# Shaping an antibody against glycine cleavage system H protein

A proline sits in a loop near the N-terminus of bacterial glycine cleavage system H protein, and our starting antibody Fv gathers tryptophans around its ring. The structures and binding outcomes described here all come from computation, with no measurement behind them.

Target: MNKLNFPPDLLYHPEHLWVRRLEDGLALIGVSDFAQDQLGKVVYIDLPQPDDAVEAGREMGAIESAKSVSDLIAPLSGVVVEVNAALDQDPSPLNADPYGQGWIAKIRPSQPEELDALLPVHEYLRRIQ

Starting antibody: VH: DVQLQESGPGLVKPSQSLSLTCSVTGYSITSDYLWNWIRQFPGNKLEWMGYIDYDGSTEYNPSLKNRVSITRDTSKNQFFLKLNSVTAEDTARYYCTRWDRGLDYWGQGTLVTVSA VL: DIVMTQSQKFMSTSVGDRVSITCKASQNVYSNLAWYQQKPGQSPKLLIYSADDRATGVPDRFTGSGSGTDFTLTINNMKSEDLADYFCQQWSGIPWTFGAGTKLELK

Modelled complex:
Amino acid sequence: MNKLNFPPDLLYHPEHLWVRRLEDGLALIGVSDFAQDQLGKVVYIDLPQPDDAVEAGREMGAIESAKSVSDLIAPLSGVVVEVNAALDQDPSPLNADPYGQGWIAKIRPSQPEELDALLPVHEYLRRIQ
Amino acid sequence: DVQLQESGPGLVKPSQSLSLTCSVTGYSITSDYLWNWIRQFPGNKLEWMGYIDYDGSTEYNPSLKNRVSITRDTSKNQFFLKLNSVTAEDTARYYCTRWDRGLDYWGQGTLVTVSA
Amino acid sequence: DIVMTQSQKFMSTSVGDRVSITCKASQNVYSNLAWYQQKPGQSPKLLIYSADDRATGVPDRFTGSGSGTDFTLTINNMKSEDLADYFCQQWSGIPWTFGAGTKLELK
């Protein structure tokens, strides 16, 4: 199963997260299709909590699969304003629909210039080759 | 119902600039997606020229760098192509398009001829 | 640049046939591939995105397959309205690039 998509309208972090900027200045985040493929079947995600402060490049949670446990790395500094609580009950959208129903958190960026350091798709794909 | 429509001069002289407008109805160009210019040469070859995204960031075909710019007027829901220093090799049908998982909406295209 | 090669410039076919149009990328593009149909005098129309997902309103006789470097657009039960040029396109690298097209003609 090697169907991997990488939408060109997202920004990407080297730790394999995607970021979508929303109209209200929030940032929606999740794991890239590369990340979910490398993890394998996800069995549990340790979500952040609303109002948590997160720092770019530091863990904000964890993802457990049948193969391993990986840190969920924050792609931006800010405050978590919402989480996808449905993933507590069923994390399978992280594998099946990572860019849609597999979204993880909404962050209010505290350092908006960090968005400029995120990668367009062609730079991200160059790094994962 | 989303619609894109190209407009601009159909004849441009060599060494001058080509300027085109894409007028978008049915969707705001600031809401989402990538807003592209594509051209099709005689013989049907398609070339991606670049896009402006919903937040105003641009990406260009490197073969056209230094000649191409894409800008927008969000109050009119329009985006623009400017191609400088044109030659006869820039004669093509120019399309504006939207990217949503693919180039899902295209204008009808406008023929631009570069001739003395 | 990532070169997209459609080795069949022309294909002769008949109504009712199963037709397969190929596209090969010069390097891995993952599943970042779309197919477009262009009829004479018209703009291109999106058929398939993400290698195998049908765009809205596209009949199910159009099927995309492949990943990585080798991709196929298949038309089952070809109809006269399917006579057109077909182009593949990748977005894994800058610039985005198209194949040169395959023209589907009646025998």
């Amino acid at each position: 199963m090697n169907k991997l998509n990488f939408p060109p309208d997202l920004l990407y972090h080297p730790e394999h997260l995607w970021v979508r900027r929303l109209e209200d200045g929030l940032a929606l985040i999740g794991v890239s299709d590369f990340a979910q493929d490398q993890l394998g079947k996800v069995v549990y995600i340790d979500l952040p909590q609303p109002d948590d402060a997160v720092e770019a490049g530091r863990e904000m949670g964890a993802i457990e699969s049948a193969k391993s446990v990986s840190d969920l790395i924050a792609p931006l500094s800010g405050v978590v304003v919402e989480v996808n609580a449905a993933l507590d009950q069923d994390p399978s959208p992280l594998n099946a629909d990572p860019y849609g129903q597999g979204w993880i958190a909404k962050i209010r960026p505290s350092q908006p210039e960090e968005l400029d350091a995120l990668l367009p798709v062609h730079e991200y794909l160059r790094r994962i080759q | 119902d989303v619609q894109l429509q190209e407009s601009g001069p159909g004849l441009v002289k060599p060494s001058q600039s080509l300027s085109l407008t894409c007028s978008v109805t049915g969707y705001s160009i600031t809401s989402d997606y990538l807003w592209n210019w594509i051209r099709q040469f005689p013989g049907n070859k398609l070339e991606w020229m670049g896009y402006i995204d919903y937040d105003g960031s641009t990406e260009y075909n490197p073969s056209l760098k230094n000649r191409v710019s894409i800008t927008r007027d969000t109050s009119k829901n329009q985006f623009f192509l400017k191609l400088n220093s044109v030659t006869a090799e820039d004669t093509a049908r120019y399309y504006c398009t939207r990217w949503d998982r693919g180039l899902d909406y295209w204008g009808q295209g406008t023929l631009v001829t570069v001739s003395a | 640049d990532i070169v997209m090669t459609q080795s069949q410039k022309f294909m002769s076919t008949s109504v009712g046939d199963r037709v397969s149009i190929t596209c090969k990328a010069s390097q891995n593009v993952y599943s970042n591939l779309a197919w477009y149909q262009q009829k004479p005098g018209q703009s291109p129309k999106l058929l398939i995105y993400s290698a195998d997902d049908r765009a809205t309103g596209v009949p199910d006789r159009f099927t995309g397959s492949g990943s990585g470097t080798d991709f196929t657009l298949t038309i089952n039960n070809m109809k006269s309205e399917d006579l057109a040029d077909y182009f593949c396109q990748q977005w894994s690298g800058i610039p985005w690039t198209f194949g040169a097209g395959t023209k589907l003609e009646l025998k």

H: and L: mark the antibody's heavy and light chains, each numbered sequentially, while target residues have no prefix. Every mutant is built from and compared with the parent sequence, the best design so far.

## 1. What does S to R at position H:31 do?

H:S31, in CDR-H1, hydrogen-bonds to the target's E23. The mutant scores about level with the parent sequence and is set aside. Arginine rests against E23 without forming the salt bridge their charges might suggest, apparently an even trade.

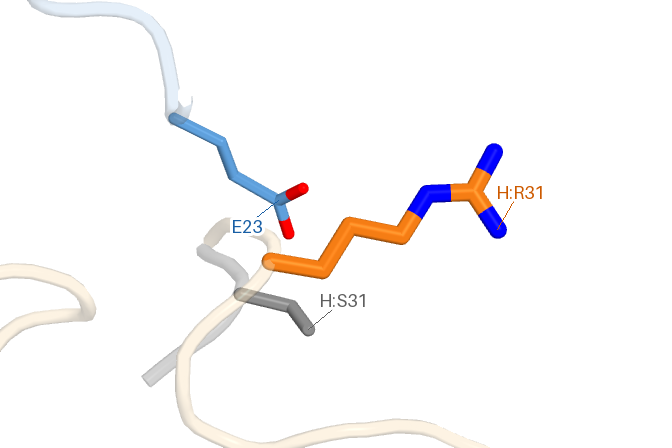
S to R at position H:31, with the old side chain in gray, the new one in orange and the target's E23 in blue. The close-ups each come from a single predicted structure, whose polar contacts are dashed; some don't hold up in repeat predictions, and the text doesn't count them.

## 2. What about S to L at position L:50 with W to T at position L:91?

L:S50 hydrogen-bonds to N5, while L:W91 lies against P8 and hydrogen-bonds to the F6 backbone. Together the substitutions are predicted to destabilize the complex severely, and both are dropped. The mutant cannot be placed reliably on the target, so its contacts are unknown. Losing the tryptophan beside P8 is a plausible cause, but the bulkier leucine could also contribute.

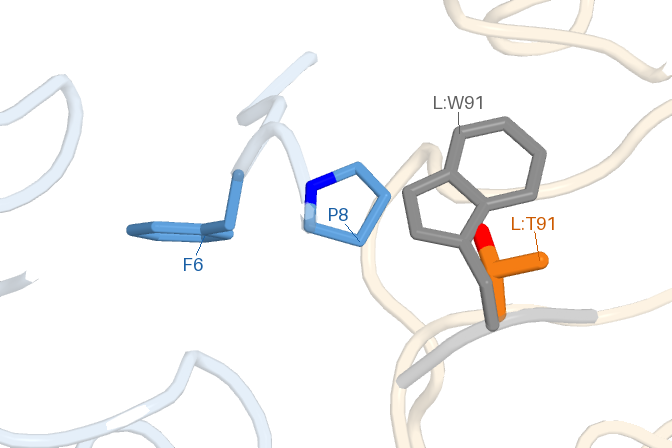
W to T at position L:91 beside F6 and P8, with the mutant overlaid on the pose of the parent sequence.

## 3. Does S to M at position H:31 make a difference?

The serine's hydrogen bond to E23 is again at stake. Predicted binding is essentially unchanged, and serine stays. Methionine only grazes E23, which suggests that the bond contributes little.

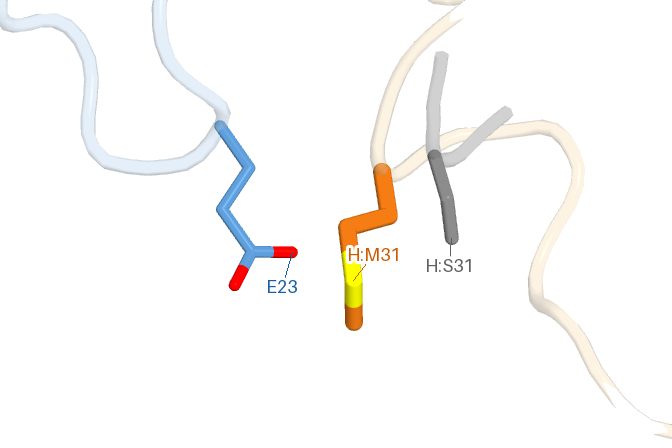
S to M at position H:31, shown with E23.

## 4. What if S to R at position H:31 joins S to A at position L:92?

H:S31 bonds to E23, and L:S92, in CDR-L3, just brushes the target's helix at H122 and L125. This mutant is predicted to bind more tightly and becomes the parent sequence.

Both new side chains touch those same partners only lightly, but L:Y30 gains contact with I128. Since arginine alone changes little, alanine probably makes the difference, by itself or in combination, perhaps by letting the light-chain loops settle against the helix.

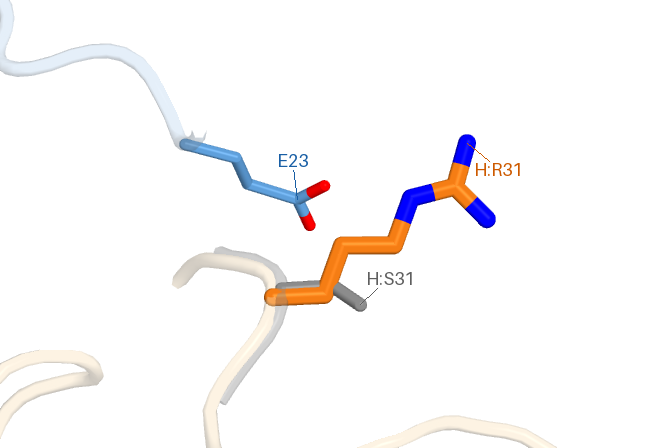
S to R at position H:31, next to E23.

## 5. How do D to T at position H:55 and Y to I at position L:30 fare?

H:D55 forms a salt bridge with R21, and L:Y30 spreads across L4, F6, L125, I128 and Q129. The pair scores far below the parent sequence and is discarded.

Threonine touches R21 without pairing charges, and isoleucine reaches only F6. Nearby, L:S31 loses its backbone hydrogen bond to L4, and L:N32 stops packing against F6. This suggests a loosened CDR-L1, although this mutant alone cannot separate the two substitutions.

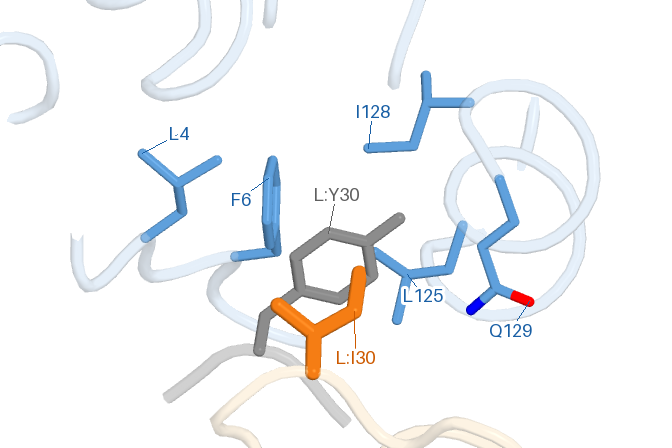
Y to I at position L:30, with L4, F6, L125, I128 and Q129.

## 6. What follows from N to T at position L:32?

L:N32 sits against F6 and hydrogen-bonds to its backbone. The substitution is predicted to diminish binding sharply, so asparagine stays. Threonine keeps the packing but loses the bond, probably because its shorter, branched side chain cannot bring a polar group to the same spot.

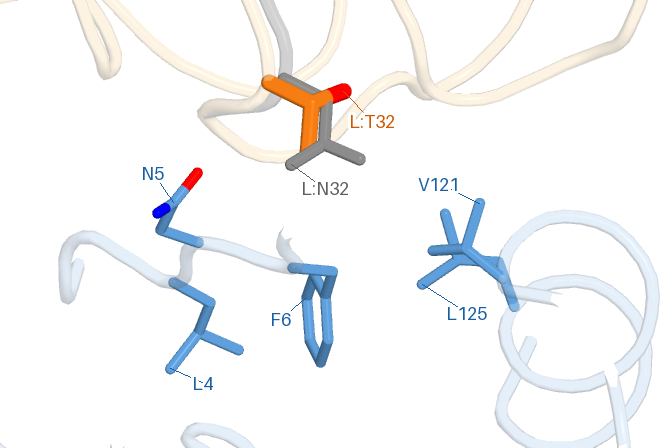
N to T at position L:32, among L4, N5, F6, V121 and L125.

## 7. What happens with D to Y at position H:55?

Here the aspartate that pairs with R21 is replaced on its own. The change is predicted to stabilize the complex, and it is carried forward. Tyrosine lies against R21 in place of the salt bridge. An aromatic ring suits arginine's flat, charged end, and may cost less to pull out of water than a carboxylate does.

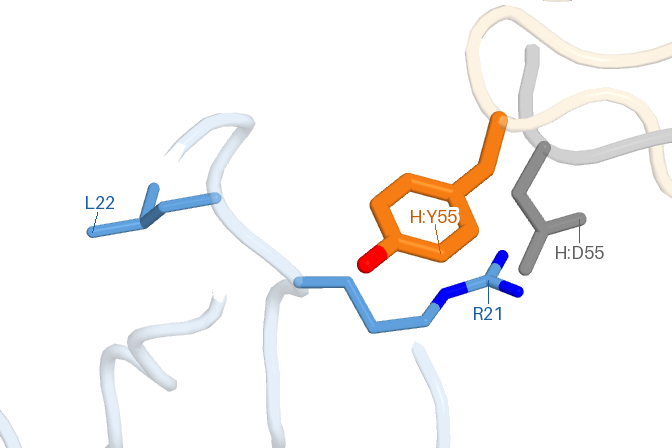
D to Y at position H:55, beside R21 and L22.

## 8. Does S to G at position L:31 matter?

L:S31 makes a backbone-to-backbone hydrogen bond with L4. The mutant scores much like the parent sequence, which is retained. Glycine preserves that bond, as no side chain is needed for it. Elsewhere, L:S67 gains contact with K3 while L:S50 loses its bond to N5, shifts that may offset each other.

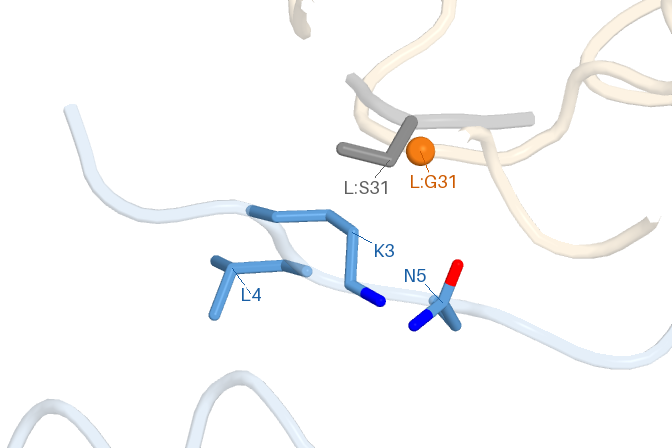
S to G at position L:31, alongside K3, L4 and N5.

## 9. How does D to N at position H:53 play out?

In the current parent sequence, H:D53 forms a salt bridge with R21. The substitution is predicted to boost binding and is kept. Asparagine has no consistent contact with the target, so the contacts do not explain the gain. One possibility is that less negative charge helps near the target's acidic D9.

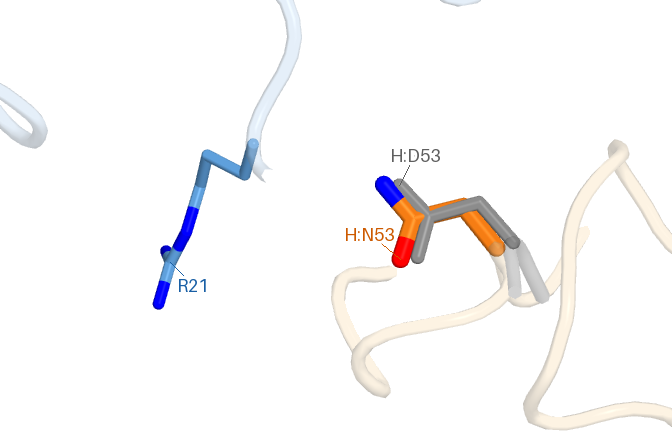
D to N at position H:53, shown with R21.

## 10. What comes of Y to A at position H:55 plus S to A at position L:31?

H:Y55 leans on R21, while L:S31 touches K3 and bonds to the L4 backbone. This mutant is predicted to bind more weakly, and neither change is adopted. L:A31 retains the serine's contacts, whereas H:A55 hardly reaches R21. The missing aromatic ring is therefore the likelier cause, though neither substitution is tested alone.

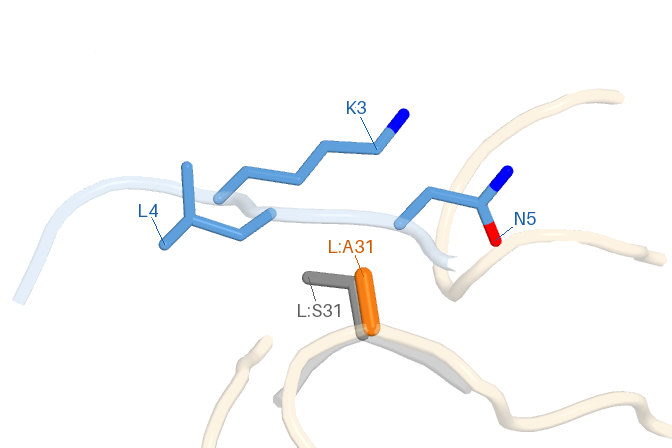
S to A at position L:31, with K3, L4 and N5.

## 11. What is the effect of Y to H at position L:30?

L:Y30 covers L4, F6, L125 and I128, spanning the target's N-terminal loop and C-terminal helix. Histidine scores far below tyrosine and is rejected. It holds on to F6 and L125 but loses L4 and I128. The smaller, more polar ring seems a poor match for this hydrophobic patch.

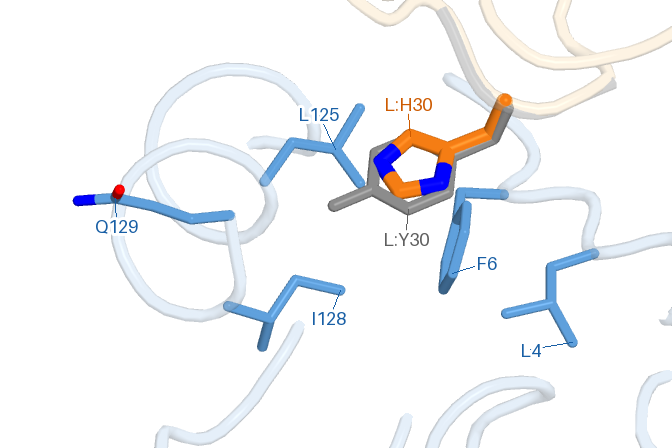
Y to H at position L:30, near L4, F6, L125, I128 and Q129.

## 12. What about L to P at position H:34 with S to D at position L:31?

H:L34 contacts P8 and D9, and L:S31 meets K3 and the L4 backbone. The combination is predicted to destabilize the complex greatly, leaving the parent sequence in place.

Proline keeps D9 but gives up P8. Other changes look favorable: L:D31 adds packing and another hydrogen bond with L4, H:N53 reaches D9, and H:D32 no longer sits close to D9's like charge. Lost P8 packing or a proline-distorted CDR-H1 may outweigh these, but a cost from the new aspartate cannot be excluded.

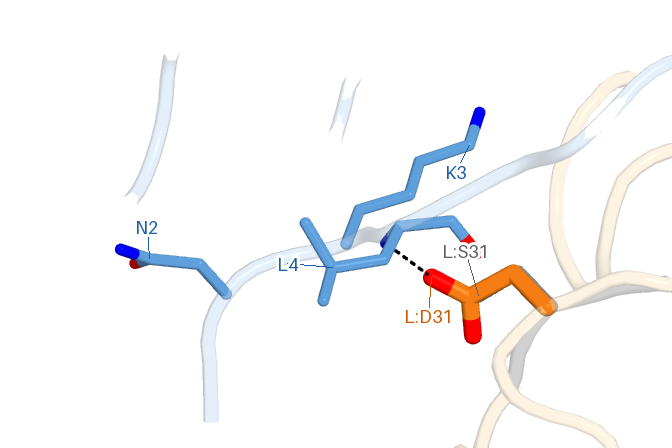
S to D at position L:31, beside N2, K3 and L4.

## 13. What does Y to I at position L:30 do alone?

The tyrosine again starts out against L4, F6, L125 and I128. The mutant is predicted to bind far more weakly and is not kept. Isoleucine contacts only F6 and L125, and the L:S31 bond to L4 and the L:N32 packing on F6 vanish, just as in mutant 5. Hydrophobicity alone appears insufficient: tyrosine's reach and shape may also keep its neighbors seated.

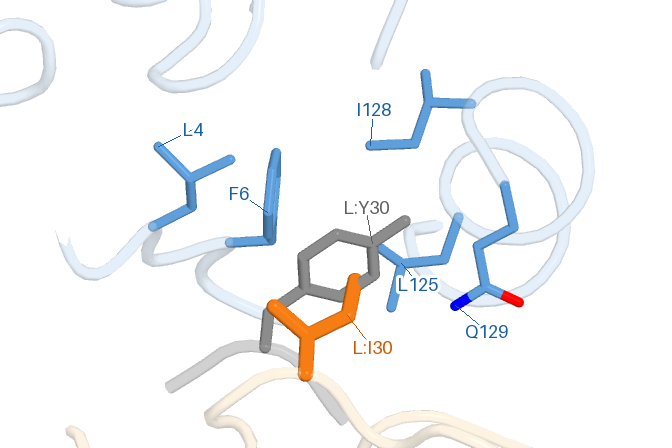
Y to I at position L:30, shown against L4, F6, L125, I128 and Q129.

## 14. How does I to P at position L:94 fare?

L:I94, in CDR-L3, rests on the target's H122. Proline is predicted to diminish binding, so isoleucine remains. The H122 contact survives, leaving no obvious explanation, though proline's constrained backbone could alter the loop.

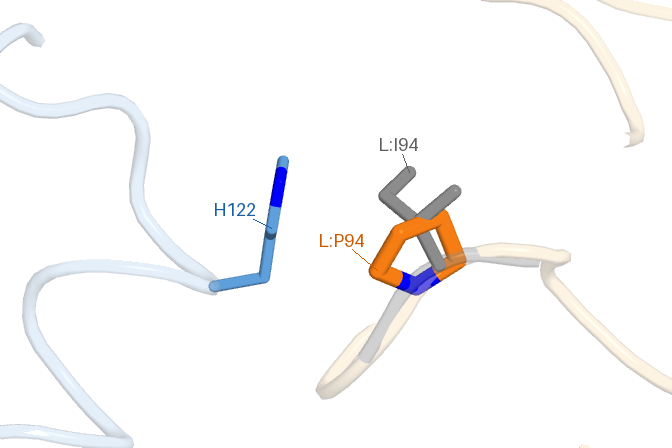
I to P at position L:94, next to H122.

## What does this target want from a binder?

The best design is mutant 9, which scores far above the starting antibody and has a confidently predicted interface. It carries S to R at position H:31, D to N at position H:53, D to Y at position H:55 and S to A at position L:92.

Final antibody: VH: DVQLQESGPGLVKPSQSLSLTCSVTGYSITRDYLWNWIRQFPGNKLEWMGYINYYGSTEYNPSLKNRVSITRDTSKNQFFLKLNSVTAEDTARYYCTRWDRGLDYWGQGTLVTVSA VL: DIVMTQSQKFMSTSVGDRVSITCKASQNVYSNLAWYQQKPGQSPKLLIYSADDRATGVPDRFTGSGSGTDFTLTINNMKSEDLADYFCQQWAGIPWTFGAGTKLELK

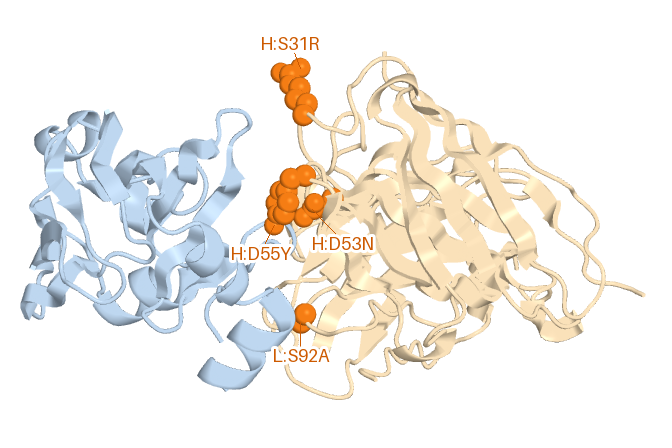
The whole final complex, with the target in pale blue, the antibody in pale orange and side chains that differ from the start as orange spheres.

The predictions favor a large aromatic at L:30, where tyrosine spans L4, F6, L125 and I128, and an asparagine at L:32 to bond with the F6 backbone. They also appear to favor bulky, nonpolar surroundings for P8, supplied by H:L34, H:W99, L:W91 and L:W96, although the evidence comes from paired substitutions. L:D52 and L:D53 form salt bridges with K3, but their importance is untested.

Around R21, tyrosine at H:55 and neutral asparagine at H:53 score above aspartates, so a salt bridge is not automatically the best choice. Alanine seems helpful at L:92, H:31 accepts quite different side chains, and L:31 can do without one.

The changes to avoid, on these predictions, are histidine or isoleucine at L:30, threonine at L:32, proline at L:94 and, more tentatively, anything that thins the packing around P8.